Scientist: The target is a helix-turn-helix domain-containing protein from Lactococcus, possibly just one domain of it. Its sequence is MNDLFYHRLKELVESSGKSANQIERELGYPRNSLNNYKLGGEPSGTRLIGLSEYFNVSPKYLMGIIDQPNDSAAINLFKTLTQE

The binder is an antibody Fv, with heavy (HC) and light (LC) chains each numbered sequentially. It starts as VH: QVQLQQSDAELVKPGASVKISCKASGYDFVDYLTHWAKQKPEQGLEWIGYIRAKNGETKYNEKFKGKATLTADKSSSTAYMQLNSLTSEDSAVYFCKRGRYAHWGQGTTLTVSS VL: DIQMTQSPASLSVSVGETVTITCRASENIDDDLAWYQQKQGKSPQLLVYAADILEDGVPSRFSGSGSGTQYSLKINSLQSEDFGSYYCQHDYDYPWTFGGGTRLEIK

Where does it sit?

Colleague: On a charged, polar surface, where a loop from target Gly17 to Ser19 joins two helices, with Arg31, Asn32 and Asn35 nearby. All structures and effects here are computed predictions, judged at the interface rather than measured. Each step compares one swap with the parent, the best design so far.

Scientist: Does tyrosine in place of LC Asp91 improve binding, or is it a liability?

Colleague: It's a large predicted liability. This CDR-L3 aspartate only grazes target Ser19, yet with tyrosine the complex cannot be modelled reliably. The parent stays.

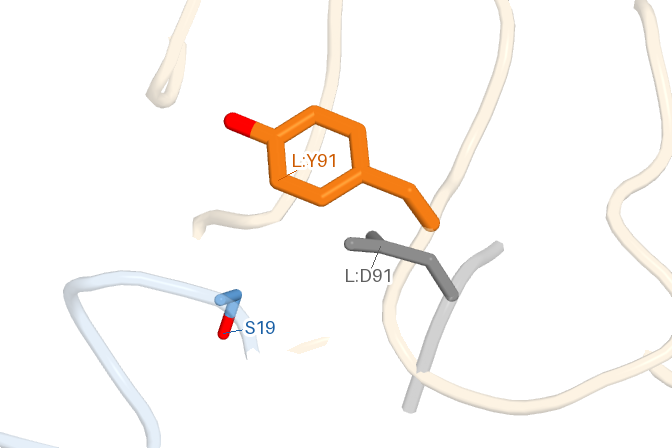
Tyrosine in place of LC Asp91 near target Ser19, with the old side chain gray, the new one orange and target residues blue. In every panel, a dashed line is a polar contact in that particular model; some don't hold up in repeat predictions, and the text doesn't count them.

Scientist: Does histidine in place of HC Leu33 make the binder stick better?

Colleague: Yes, predicted binding improves, and this becomes the parent. In CDR-H1, leucine rests against target Gly17, whereas histidine only brushes Ser16 and Gly17. HC Arg100 gains a hydrogen bond to target Gln22, so the benefit may be indirect.

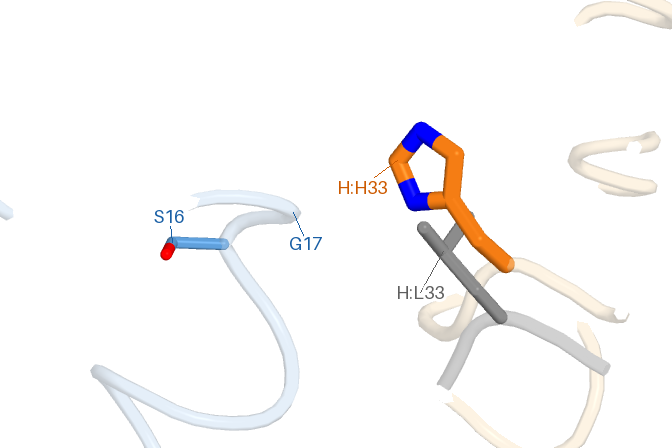
Histidine in place of HC Leu33, with target Ser16 and Gly17.

Scientist: Evaluate leucine in place of LC Asp91: better binder, worse or equivalent?

Colleague: Much worse, by prediction, so it is dropped. Aspartate lightly touches target Ser19 and Gln22, while leucine yields no dependable placement. Both larger, uncharged replacements fail, suggesting that aspartate's size or charge matters beyond its sparse contacts.

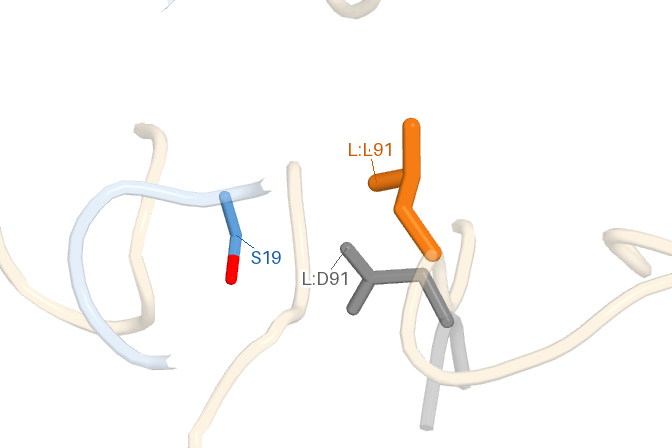
Leucine in place of LC Asp91, with target Ser19.

Scientist: Does tryptophan in place of LC Asp32 weaken or strengthen binding?

Colleague: It sharply weakens predicted binding, and the parent stands. This CDR-L1 aspartate hydrogen-bonds to target Asn21 and forms a salt bridge with Arg25. Tryptophan leaves the binder's position uncertain, probably because its bulky, neutral ring cannot replace that charge pairing.

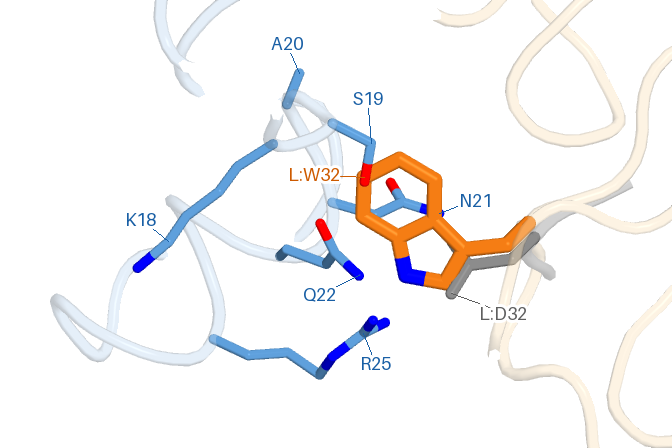
Tryptophan in place of LC Asp32, laid onto the parent's pose, with target residues including Asn21 and Arg25.

Scientist: How does threonine in place of LC Tyr92 fare against the parent?

Colleague: It is predicted to fare worse, so tyrosine stays in CDR-L3. Tyrosine skims target Gln22 and Arg25; the shorter threonine reaches only Arg25. HC His33 gains packing on target Gly17 and HC Arg100 bonds to the Lys18 backbone, but LC Ala50 loses its backbone hydrogen bond to target Arg31. The ring may help seat the LC.

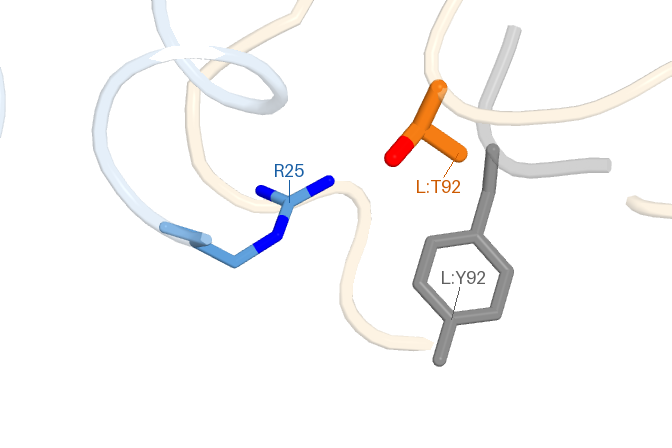
Threonine in place of LC Tyr92, with target Arg25.

Scientist: Is asparagine in place of HC Arg52 an improvement or a liability?

Colleague: A severe predicted liability, and it is set aside. Arginine reaches from CDR-H2 to hydrogen-bond with the backbone of target Ser15. Asparagine gives no trustworthy model of the complex. It can also donate hydrogen bonds, but presumably lacks the necessary reach or charge.

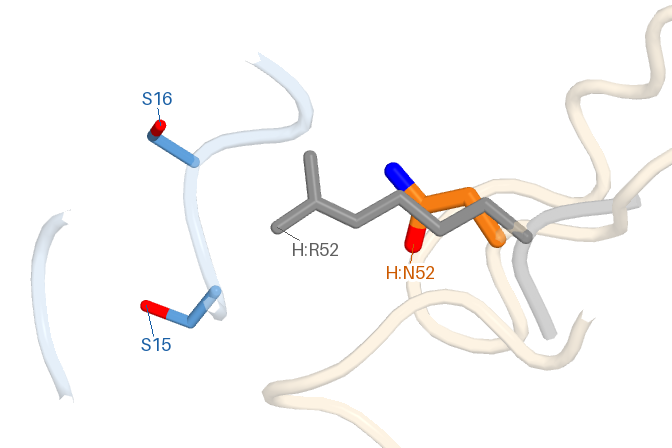
Asparagine in place of HC Arg52, with target Ser15 and Ser16.

Scientist: Would serine in place of LC Asp31 make it stick better?

Colleague: No, predicted binding stays roughly level, and the parent is unchanged. Serine keeps this CDR-L1 position's backbone hydrogen bond to target Asn21 and its packing against Arg31. The salt bridge to Arg31 goes, perhaps offset by a new hydrogen bond from LC Asp52 to target Asn32.

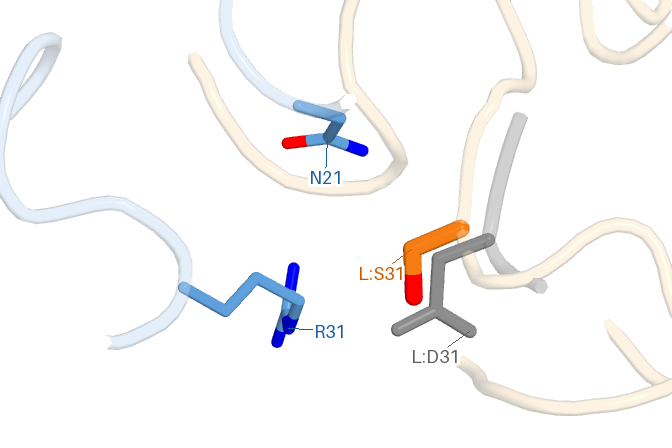
Serine in place of LC Asp31, with target Asn21 and Arg31.

Scientist: Is threonine in place of HC Asp31 better, worse or equivalent?

Colleague: Better in the prediction, making it the new parent. Either residue just grazes target Ser15, but its CDR-H1 neighbours gain: HC Tyr32 now packs against and hydrogen-bonds to target Glu11, and HC His33 rests on Gly17. A small, neutral residue may let the loop settle nearer this acidic patch.

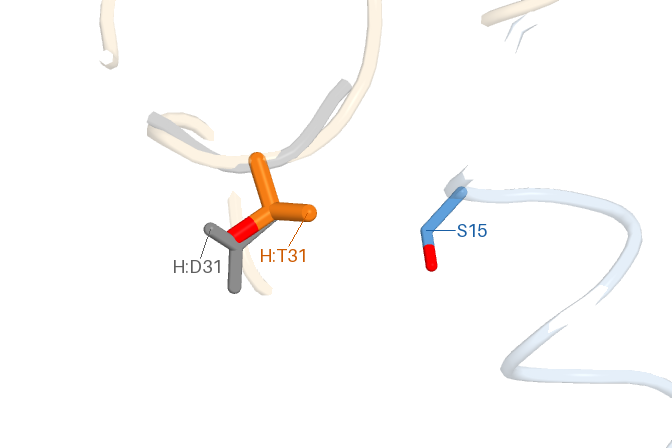
Threonine in place of HC Asp31, with target Ser15.

Scientist: Does phenylalanine in place of HC Thr31 weaken or strengthen binding?

Colleague: It weakens modelled binding, so threonine stays. The light touch on target Ser15 persists, but HC Tyr32 loses both interactions with Glu11. Phenylalanine is neutral too, so size or shape apparently matters here as well.

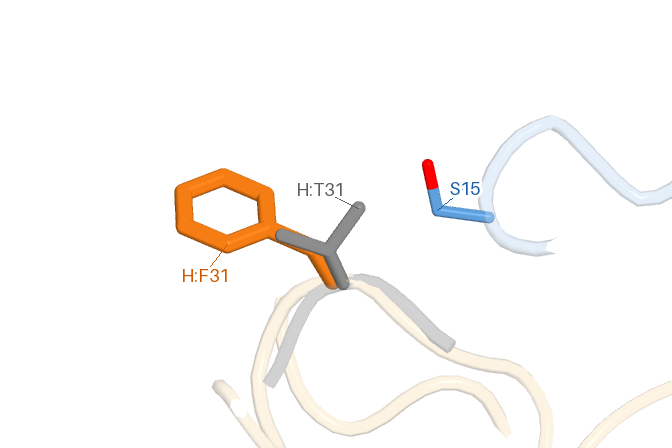
Phenylalanine in place of HC Thr31, with target Ser15.

Scientist: How does tyrosine in place of LC Asp31 compare with the parent?

Colleague: It is predicted to fare better and takes over as parent. It gives up the salt bridge to target Arg31 but keeps the packing there and the backbone bond to Asn21. LC Asp52 again bonds to target Asn32. Serine does all this without improving, so the difference may be tyrosine's ring, a broad surface for arginine's flat guanidinium group.

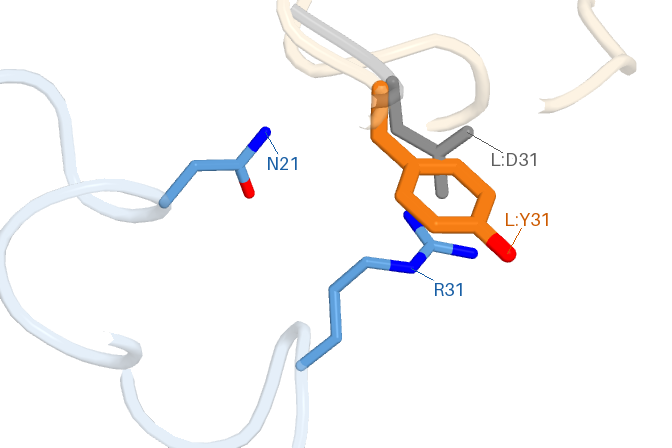
Tyrosine in place of LC Asp31, with target Asn21 and Arg31.

Scientist: Does glutamine in place of LC Ile53 help, or is it a liability?

Colleague: Neither; it is predicted to be neutral and is not kept. In CDR-L2, isoleucine lies against target Asn32 and Asn35. Glutamine holds the first contact and turns the second into a hydrogen bond, seemingly an even trade.

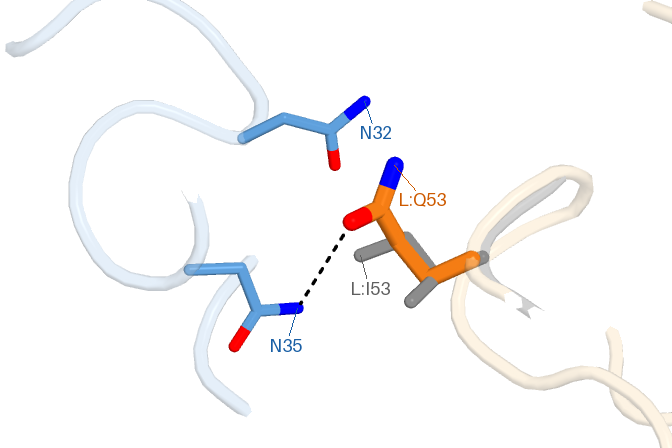
Glutamine in place of LC Ile53, with target Asn32 and Asn35.

Scientist: Does leucine in place of HC His33, the starting residue, make it stick better now?

Colleague: No, predicted binding becomes far worse, so histidine remains. Leucine trades light contact with target Ser16 and Gly17 for packing on Gly17, and HC Arg52 gains a bond to the Ser16 backbone. However, LC Asp52 and LC Ile53 both lose target Asn32. Position 33 may influence how the whole Fv sits, though the contacts hardly explain so large a drop.

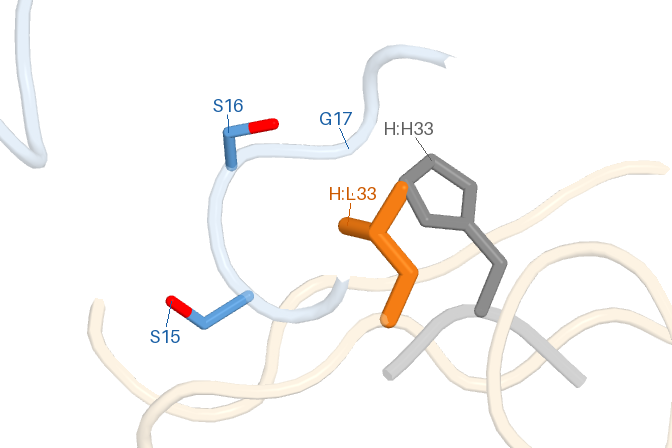
Leucine in place of HC His33, with target Ser15, Ser16 and Gly17.

Scientist: Evaluate glutamine in place of HC Arg100: better, worse or equivalent?

Colleague: A worse binder, as modelled, so arginine is retained. From CDR-H3, arginine hydrogen-bonds to the target's Gly17 backbone and to Gln22, and lies along Lys18 and Ser19. Glutamine keeps only the Lys18 contact. LC Asp32 gains a hydrogen bond to target Ser19 and LC Asp56 a salt bridge to Lys10, apparently too little to compensate.

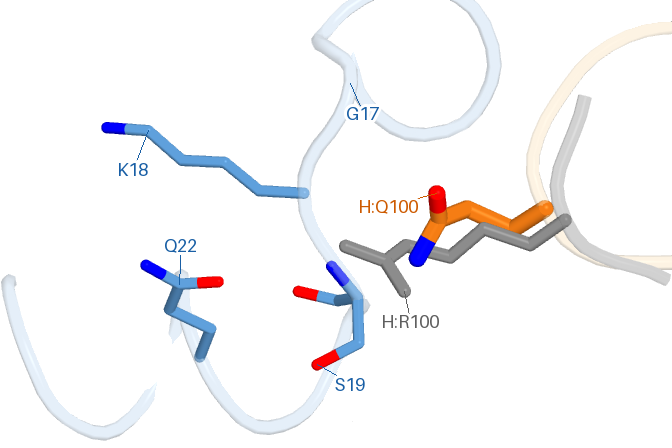
Glutamine in place of HC Arg100, with target Gly17, Lys18, Ser19 and Gln22.

Scientist: Does valine in place of LC Ile29 weaken or strengthen binding?

Colleague: Neither; predicted binding is steady, and the parent stays. Neither side chain makes lasting contact with the target from this CDR-L1 position, and their chemistry is similar.

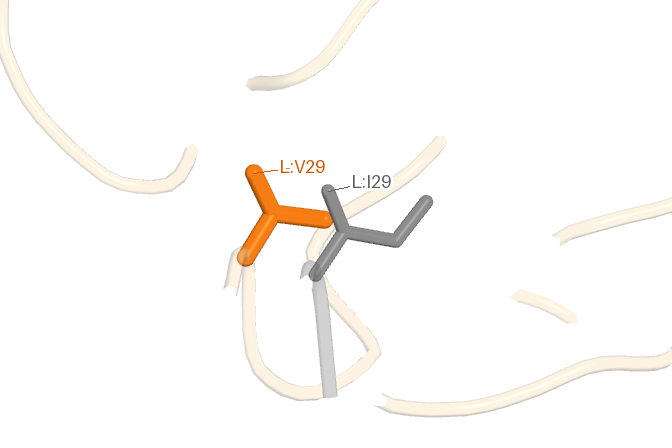
Valine in place of LC Ile29, with no target residue close enough to draw.

Scientist: How does leucine in place of LC Tyr94 fare?

Colleague: About equally, in the prediction, so it is not adopted. The CDR-L3 tyrosine's faint contact with target Gly17 disappears, and seems to have contributed little.

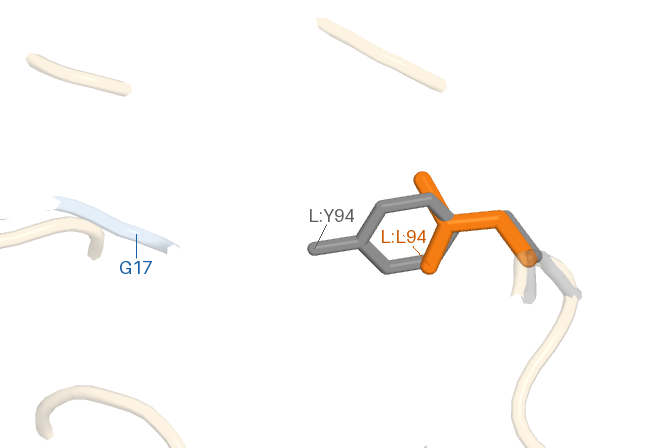
Leucine in place of LC Tyr94, with target Gly17.

Scientist: Does histidine in place of HC Arg100 improve binding, or is it a liability?

Colleague: It's predicted to be neutral, so arginine stays. Histidine loses the bond to target Gln22 but, unlike glutamine, preserves the Gly17 backbone bond and packing on both Lys18 and Ser19. HC Tyr101 also gains a hydrogen bond to the target's Ala20 backbone, and LC Asp32 one to Ser19. Holding this target loop may matter more than a full positive charge.

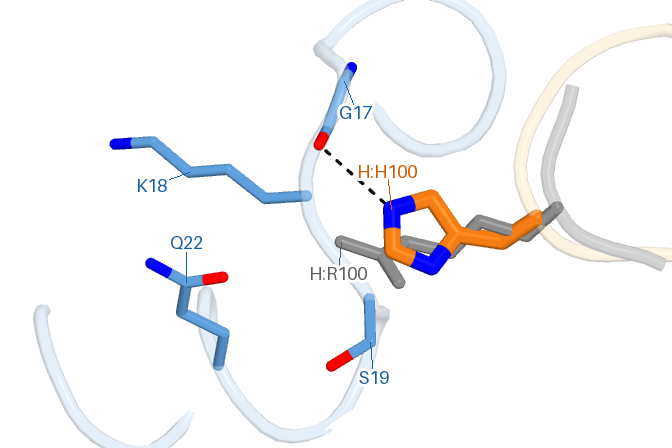
Histidine in place of HC Arg100, with target Gly17, Lys18, Ser19 and Gln22.

Scientist: Which design is best overall?

Colleague: The one carrying HC Thr31, HC His33 and LC Tyr31. It has a confidently modelled interface and is predicted to bind far better than the start. Its sequence is VH: QVQLQQSDAELVKPGASVKISCKASGYDFVTYHTHWAKQKPEQGLEWIGYIRAKNGETKYNEKFKGKATLTADKSSSTAYMQLNSLTSEDSAVYFCKRGRYAHWGQGTTLTVSS VL: DIQMTQSPASLSVSVGETVTITCRASENIDYDLAWYQQKQGKSPQLLVYAADILEDGVPSRFSGSGSGTQYSLKINSLQSEDFGSYYCQHDYDYPWTFGGGTRLEIK

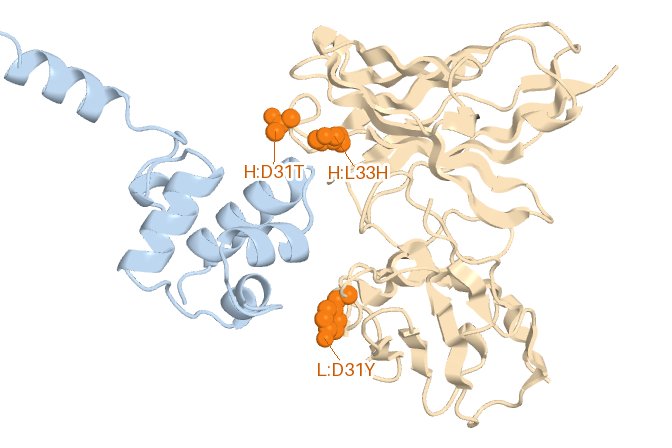
The whole final complex, with the target pale blue, the binder pale orange and side chains that differ from the start as orange spheres.

Scientist: What does this target want from a binder?

Colleague: On the HC, the predictions favor hydrogen-bond donors that reach the target's backbone: Arg52 for Ser15, and arginine or histidine at 100 for Gly17. HC Arg98 pairs with target Glu14, while HC Tyr32 engages Glu11, helped by a small, neutral threonine at 31. Histidine is preferred at HC 33.

On the LC, they favor acidic side chains facing the target's basic ones: Asp30 and Asp32 for Arg25, Asp52 for Arg31, and Asp56 for Lys38. Tyrosine at LC 31 suits target Arg31, and isoleucine or glutamine at LC 53 covers Asn32 and Asn35.

They argue against bulky, uncharged replacements for LC Asp32 or Asp91, phenylalanine at HC 31, leucine at HC 33, asparagine at HC 52, glutamine at HC 100 and threonine at LC 92. Sparse contact is no guarantee that a residue is free to change.